The target is a DUF695 domain-containing protein from Actinomadura, with this sequence: MFLKFAFTGDGFGTEPERGAIYALAHQLEEVLEAAGDGEVAGHEFGQGAAEIYLYGPDAGALLQAIRPALRTATPRPTEAVLRYGDLDDDGCRVEVIPL

The starting design is a 68-residue minibinder: SPERERLTDEIIDLVRDHPNVRIRDARSGGGDPVFIITVNGGDPIRLPADDPNAFEILRAAILRRLAQ

Predicted starting complex, target first:
Amino acid sequence: MFLKFAFTGDGFGTEPERGAIYALAHQLEEVLEAAGDGEVAGHEFGQGAAEIYLYGPDAGALLQAIRPALRTATPRPTEAVLRYGDLDDDGCRVEVIPL
Amino acid sequence: SPERERLTDEIIDLVRDHPNVRIRDARSGGGDPVFIITVNGGDPIRLPADDPNAFEILRAAILRRLAQ
Repeated sequence: MFLKFAFTGDGFGTEPERGAIYALAHQLEEVLEAAGDGEVAGHEFGQGAAEIYLYGPDAGALLQAIRPALRTATPRPTEAVLRYGDLDDDGCRVEVIPL
Repeated sequence: SPERERLTDEIIDLVRDHPNVRIRDARSGGGDPVFIITVNGGDPIRLPADDPNAFEILRAAILRRLAQ
């Protein structure tokens, strides 16, 4: 599963924008640790966007666990991409949920 | 990790004027964290995120890709 974010420019984000992504990733890791539904696996920057990668045994349970935090998140993600497989599994089921 | 966040920011400073670069710091499938950098949609540059020489290695590889 990953969350997508749009930056204000077409690059890697400003230092405050990237800092906000790091802070949200930390918050989500705390939420998932408390719920036991997964973990934060990392992030990506470039081409005017950010992504936060999340792993868990069930992508639906993972999204349900973080959804309350996402409603008040800064920055606000534009969508969640649920992948029902490992990051390297190009054939896994995928569901795109607008946020 | 503040150390890896600082490294990511240094890489971004290196490539600030090159719009077709993506910078990933992530684990795959329970593995160790890896830097993965894609330049102009080419084959990704991969390096363990905990390599003590990570910036020097990534800088050299990135600059080589940008020169092509």

All structures and outcomes here are computed, so each change in binding is a prediction rather than a measurement.

The site centres on a target strand running from E39 to G46, together with loop residues F12 and Q47, a helix bearing R18 and Y22, and the strand residues Y53 and Y55. The binder lays its first strand alongside, with I23, D25 and R27 making backbone hydrogen bonds to target F45, H43 and A41, respectively. Binder I12, V15, V21 and I23 gather around target F12, while binder E5 and T8 rest against target Y22 and F45. Salt bridges join binder D9 to target R18, binder R24 to target E44, and binder R27 to target E39.

Every substitution is in the binder. Each mutant is built on the working design, the best one so far, and compared with it.

## Mutant 1: H18Q/F55P/I62L

H18Q/F55P/I62L versus the working design: predicted to be equivalent. Loop residue H18 only grazes target F12, and glutamine makes no lasting contact. Binder positions 55 and 62, in the second helix, stay out of the interface. Binder R27 loses its salt bridge to target E39 and its hydrogen bond to the target V40 backbone, with no evident net cost. We keep the starting design.

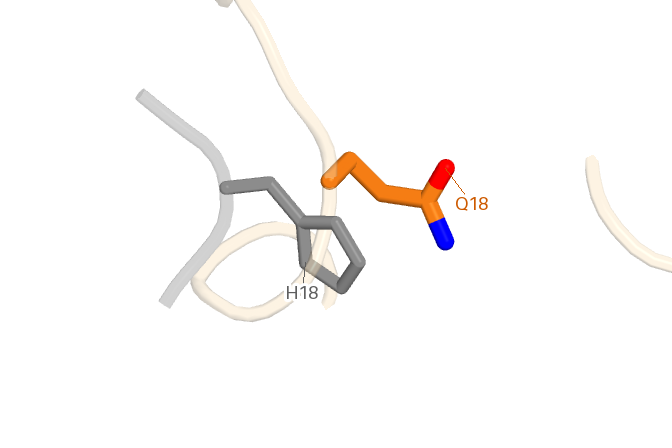
H18Q, with the old side chain gray and the new one orange; target residues, blue in these close-ups, are too distant to appear here. Each close-up shows one of several predicted models, with close polar atoms joined by dashes; the text follows the consensus of the predictions, so the two can differ.

## Mutant 2: V21E/R24L/D25A

With V21E/R24L/D25A, predicted binding goes down. All three sit in the first strand. Leucine at 24 still lies against target E44 and Y53, but cannot reproduce arginine's salt bridge to the former or hydrogen bond to the latter. Glutamate at 21 puts a charge against the nonpolar ring of target F12, while alanine at 25 preserves the backbone pairing with target H43. The first two look like the costly changes, though neither is isolated.

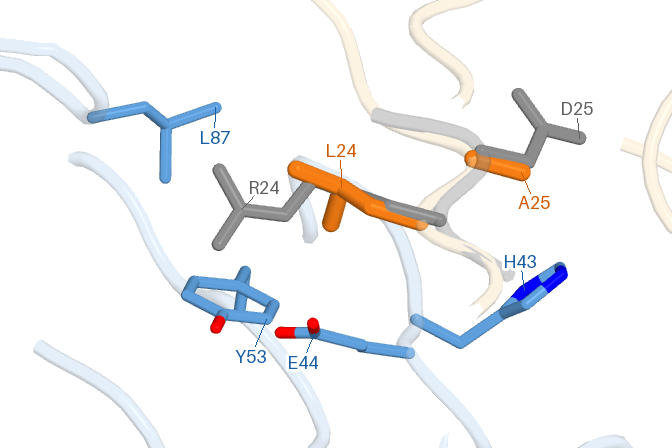
R24L and D25A, with target H43, E44, Y53 and L87.

## Mutant 3: T38R

What T38R does to modelled binding is leave it as is. Neither threonine nor arginine engages the target from this spot in the second strand, so the added charge presumably finds no partner. The substitution is not kept.

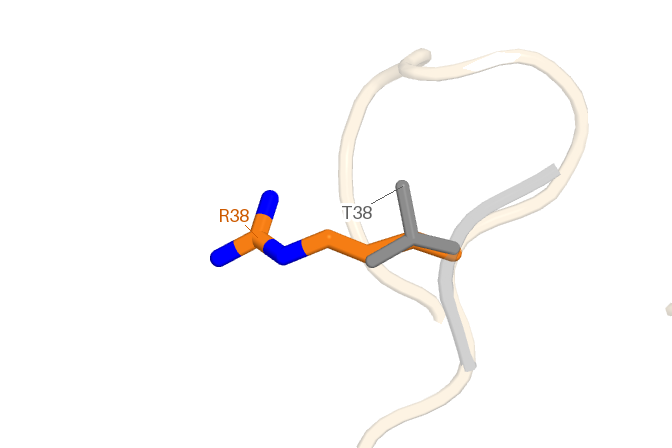
T38R, with no target residue near enough to draw.

## Mutant 4: E5V/I12K/R22K

Next is E5V/I12K/R22K. Predicted affinity for the target: much worse. The mutant cannot be placed reliably, so we have only the old contacts to reason from. In the first helix, E5 lies against target Y22 and I12 against target F12 and R18; in the strand, R22 meets target E44 and Q47. Lysine at 12 would bring a positive charge into a hydrophobic cluster and next to an arginine. That is a plausible cause, but the other substitutions may contribute.

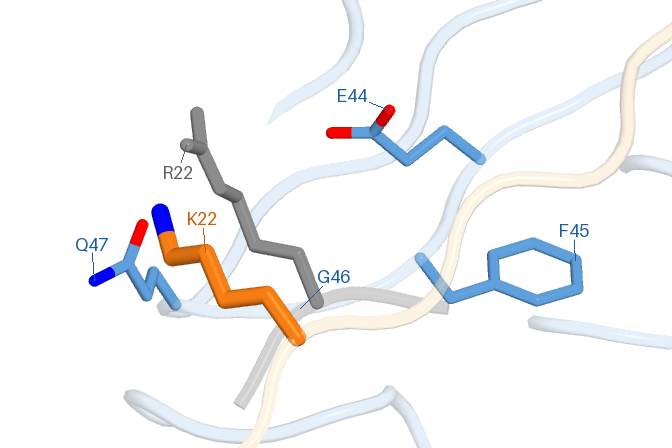
R22K, with the mutant overlaid on the earlier design's pose, beside target E44, F45, G46 and Q47.

## Mutant 5: D43E

In sum, D43E is predicted to be a neutral change. This binder loop residue keeps its charge, gains a methylene group and has no persistent target contact in either form. The starting design stays.

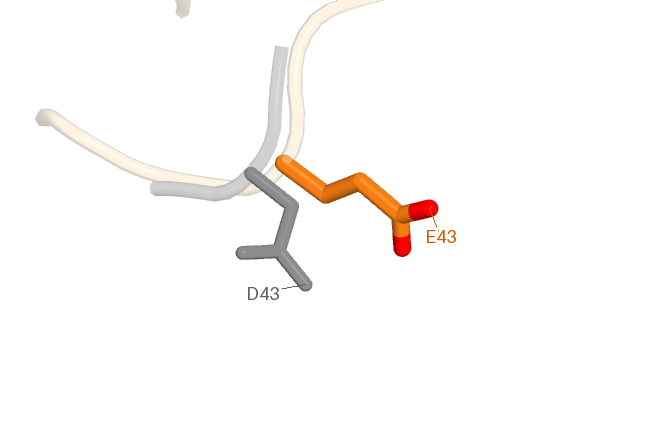
D43E, with no target residue within drawing range.

## Mutant 6: A26V

Against the working design, A26V is computed to be equivalent. Alanine, at the end of the first strand, brushes target A41, G42, H43 and Y53. Valine makes firmer contact with target A41 and Y53, so there appears to be room for a larger side chain. The extra contact brings no clear gain, and alanine stays.

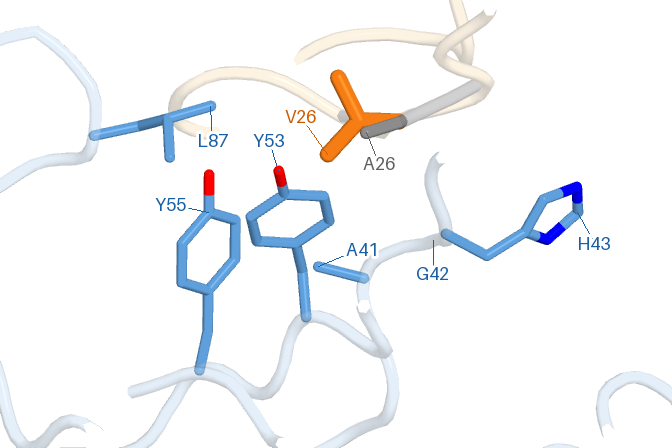
A26V among target A41, G42, H43, Y53, Y55 and L87.

## Mutant 7: P19N

With P19N, predicted binding stays put. The loop proline skims target Q47, and asparagine skims target D10 and Q47. Such glancing contacts probably contribute little either way, and the working design is unchanged.

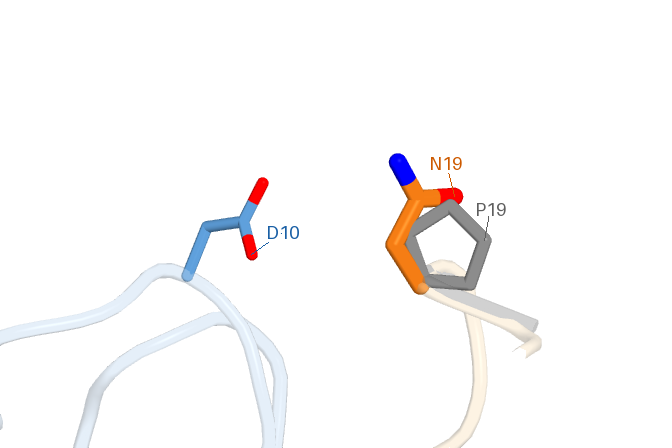
P19N beside target D10.

## Mutant 8: D9L/R24H/S28K

The expected effect of D9L/R24H/S28K is to weaken binding. Leucine at helix position 9 still touches target R18 but gives up the salt bridge. Histidine at 24 hydrogen bonds to target E44 and leans on target Y53, without arginine's salt bridge or its hydrogen bond to the tyrosine. In the loop, S28 rests on target L87, whereas lysine only grazes target Y55. Lost charge pairing is a likely explanation, although the cost cannot be divided among the substitutions.

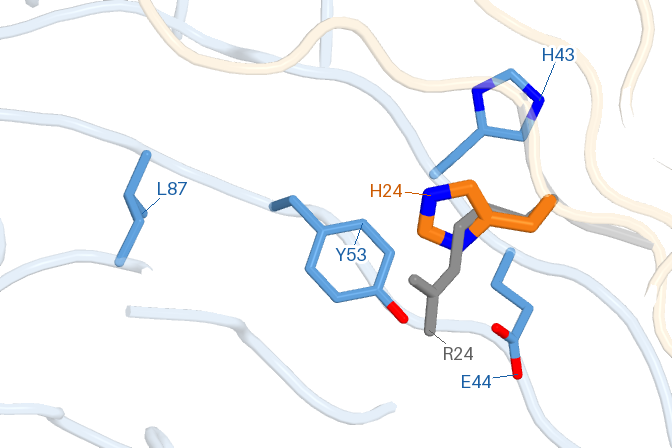
R24H, with target H43, E44, Y53 and L87.

## Mutant 9: L7V

Now take L7V. Predicted affinity for the target: improved. Neither leucine nor valine at this position in the first helix holds a contact with the target, so the contacts do not explain the gain. L7V is carried forward into the working design.

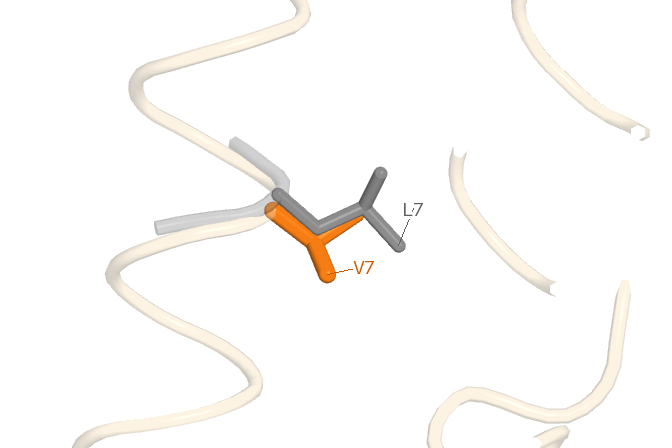
L7V, with no target residue close enough to show.

## Mutant 10: D9Q/R22N/D25L

The prediction for D9Q/R22N/D25L amounts to a large setback, and no dependable bound arrangement emerges. In the working design, D9 forms a salt bridge to target R18 and a hydrogen bond to target Y22, while binder R22 does the same with target E44 and Q47. Neutral amides cannot supply those salt bridges, which may explain the loss. Leucine at 25 could in principle keep the backbone bond to target H43, but its share in the result is unknown.

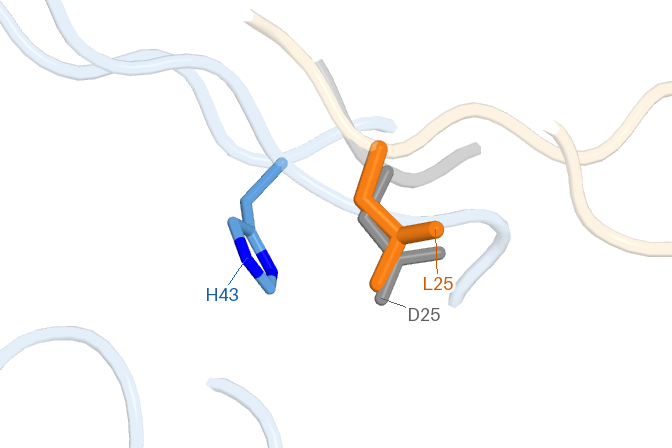
D25L, with the mutant overlaid on the earlier design's pose, beside target H43.

## Mutant 11: A26I

A26I versus the working design: predicted to be weaker. Isoleucine trades alanine's scattered light contacts for packing against target Y53, without the contact valine makes with target A41. Next door, the backbone of binder R27 loses its hydrogen bond to target Y55. Valine also branches at the beta carbon and is tolerated, so branching alone is an unlikely cause. Perhaps branching combined with extra bulk nudges the adjoining loop.

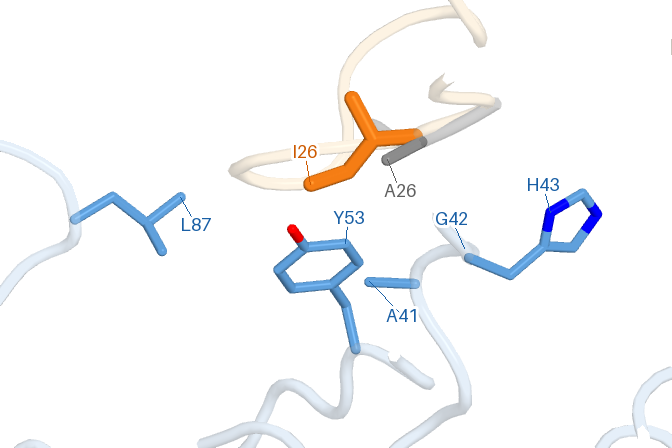
A26I among target A41, G42, H43, Y53 and L87.

## Mutant 12: I23T/R27F/S28R

With I23T/R27F/S28R, modelled binding goes down sharply. Threonine at 23 retains the backbone bond to target F45 but offers target F12 a smaller, more polar surface. Phenylalanine at 27 lies along target V40, A41 and G42, keeping its backbone pairing but losing the salt bridge to target E39 and the hydrogen bond to target Y55. Arginine at 28, like serine, makes only fleeting contacts. Whichever substitution matters most, strand pairing alone appears insufficient.

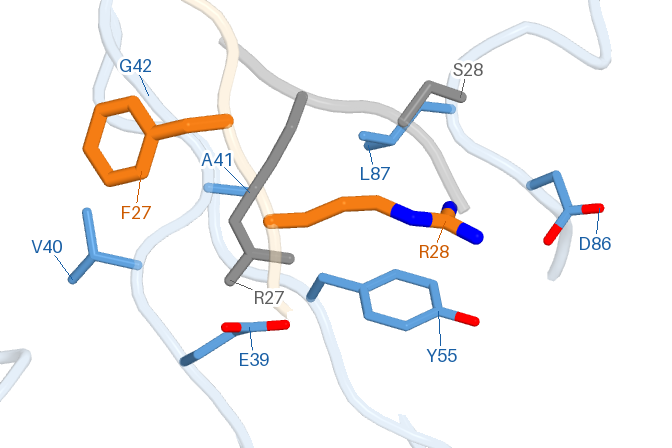
R27F and S28R, with target residues including E39, V40, A41, G42 and Y55.

## Mutant 13: H18V

H18V is expected to leave binding as it is. The loop histidine's faint contact with target F12 disappears, as it does with glutamine, which suggests that it adds little. Valine is not adopted.

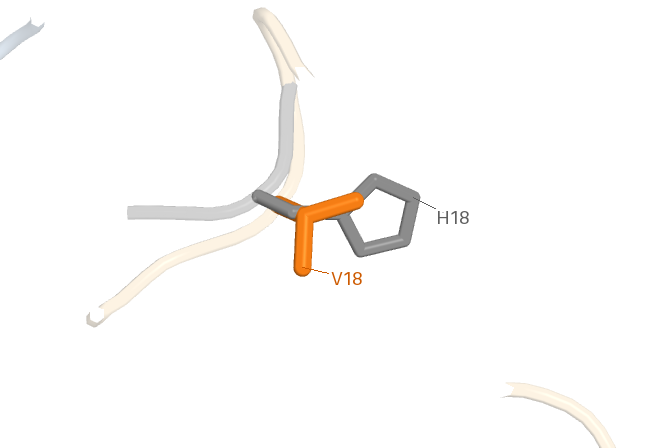
H18V, with no target residue near enough to include.

## Mutant 14: P2M/A26M/S28E

Next comes P2M/A26M/S28E. Predicted affinity for the target: improved. Methionine at 26 settles against target A41 and Y53, which alanine only brushes. Its flexible, unbranched chain may fit this surface better than valine or isoleucine does. Helix position 2 remains out of contact, and glutamate at 28 just grazes target Y55. The contacts point to M26, but this mutant does not isolate it. All three substitutions join L7V in the working design.

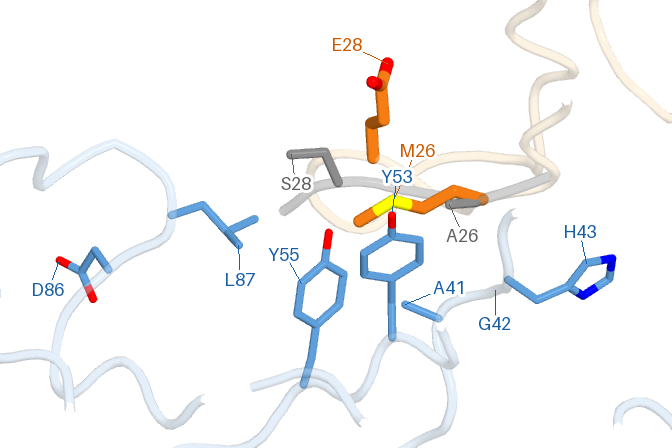
A26M and S28E, with target residues including A41, Y53, Y55 and L87.

## Mutant 15: N20G

In short, N20G is a neutral change in the prediction. The loop asparagine only just reaches target Q47, and glycine has no stable contact. Binder D25 also stops packing against target H43, apparently at little cost. Asparagine is retained.

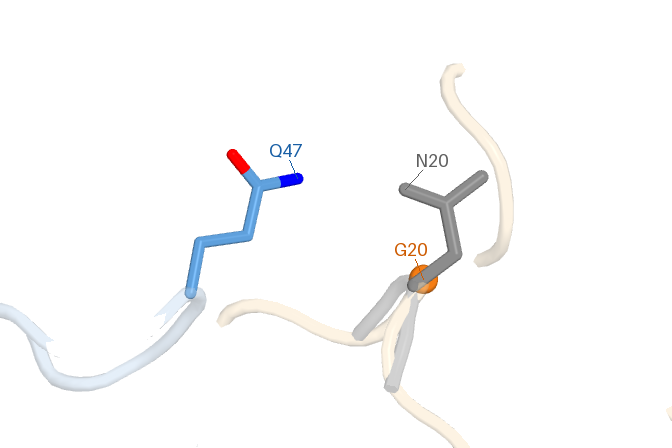
N20G beside target Q47.

## Mutant 16: E3G/D25H/G29P

Against the working design, E3G/D25H/G29P is computed to be weaker. Histidine at 25 keeps aspartate's backbone bond and packing with target H43, proline at 29 adds contacts with target Y55 and L87, and position 3 stays out of the interface. These contacts do not account for the loss. Glycine might loosen the first helix, or proline might constrain the loop awkwardly, but both are conjectures.

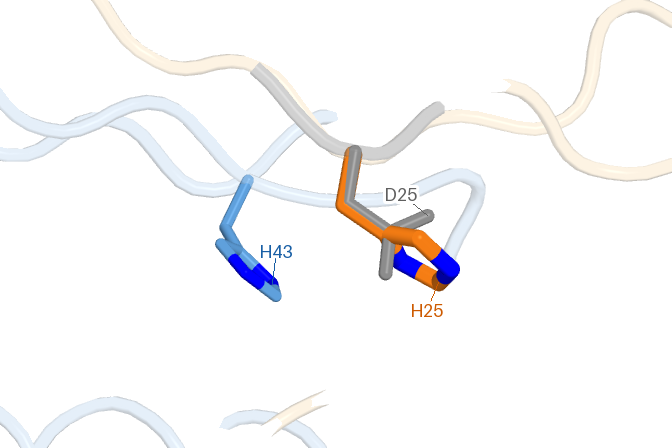
D25H beside target H43.

## Mutant 17: M26G

With M26G, predicted binding falls steeply. Methionine's packing against target A41 and Y53 is gone, leaving glycine in faint contact with target A41 and G42. Binder R24 also loses its salt bridge to target E44 and its hydrogen bond to target Y53. Binder R22 gains a salt bridge to target E51 and a hydrogen bond to the target G46 backbone, but these do not compensate. Methionine may both fill space and help hold R24 in place, and glycine's flexibility could further unsettle the strand.

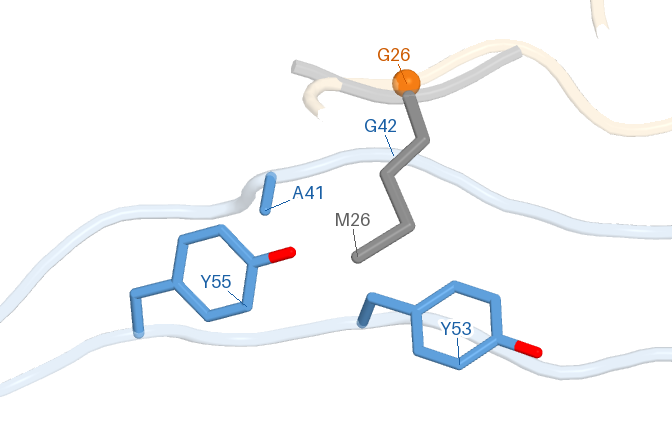
M26G, with target A41, G42, Y53 and Y55.

## Mutant 18: R16I/V21L/I23V

What R16I/V21L/I23V does to modelled binding is weaken it greatly. All three positions border target F12. Loop position 16 grazes it before and after, leucine at 21 loses valine's close packing, and valine at 23 keeps both that contact and the backbone bond to target F45 with a smaller side chain. Binder T8, D9 and I12 gain contacts with target H43, Y22 and F45, respectively, without rescuing the result. The fit around target F12 may depend on shape as well as hydrophobicity, though no substitution can be singled out.

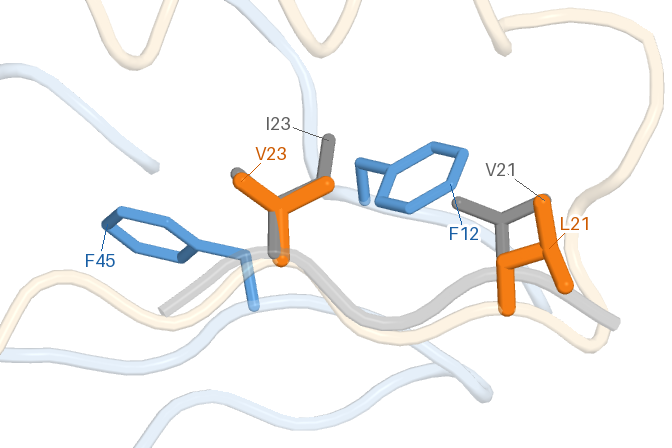
I23V and V21L, with target F12 and F45.

## What this target wants

The best design overall is mutant 14, which carries P2M/L7V/A26M/S28E relative to the start. It has a confidently modelled interface and is predicted to bind better than the starting design.

Its sequence is: SMERERVTDEIIDLVRDHPNVRIRDMREGGGDPVFIITVNGGDPIRLPADDPNAFEILRAAILRRLAQ

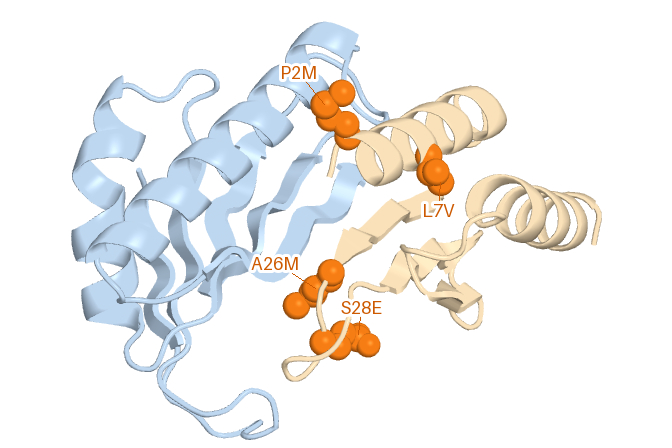
The whole final complex, with the target pale blue, the binder pale orange and the side chains that differ from the start as orange spheres.

The predictions favor a binder whose backbone at 23, 25 and 27 pairs with the target strand, supported by hydrophobic packing. Binder I12, V15, V21 and I23 are best kept around target F12, since every mutant that alters this cluster fares worse, although always with several substitutions at once. Position 26 has the most direct evidence. The favored design places methionine against target A41 and Y53, while valine merely matches alanine, isoleucine falls below it, and glycine is far worse than methionine.

The predictions also favor complementary charges: an acid at binder 9 for target R18, and arginines at binder 22 and 24 for target E44, with hydrogen bonds to target Q47 and Y53. This too is inferred from combined substitutions. Arginine at binder 27 suits target E39, although one mutant loses that salt bridge without a net penalty. Valine is preferred at binder 7 for reasons the contacts do not reveal, and the substitutions tried at binder 18, 19, 20, 38 and 43 make little difference. The things to avoid, on these predictions, are adding charge or changing shape around target F12, neutralizing the binder's salt-bridging residues, and putting glycine or isoleucine at binder 26.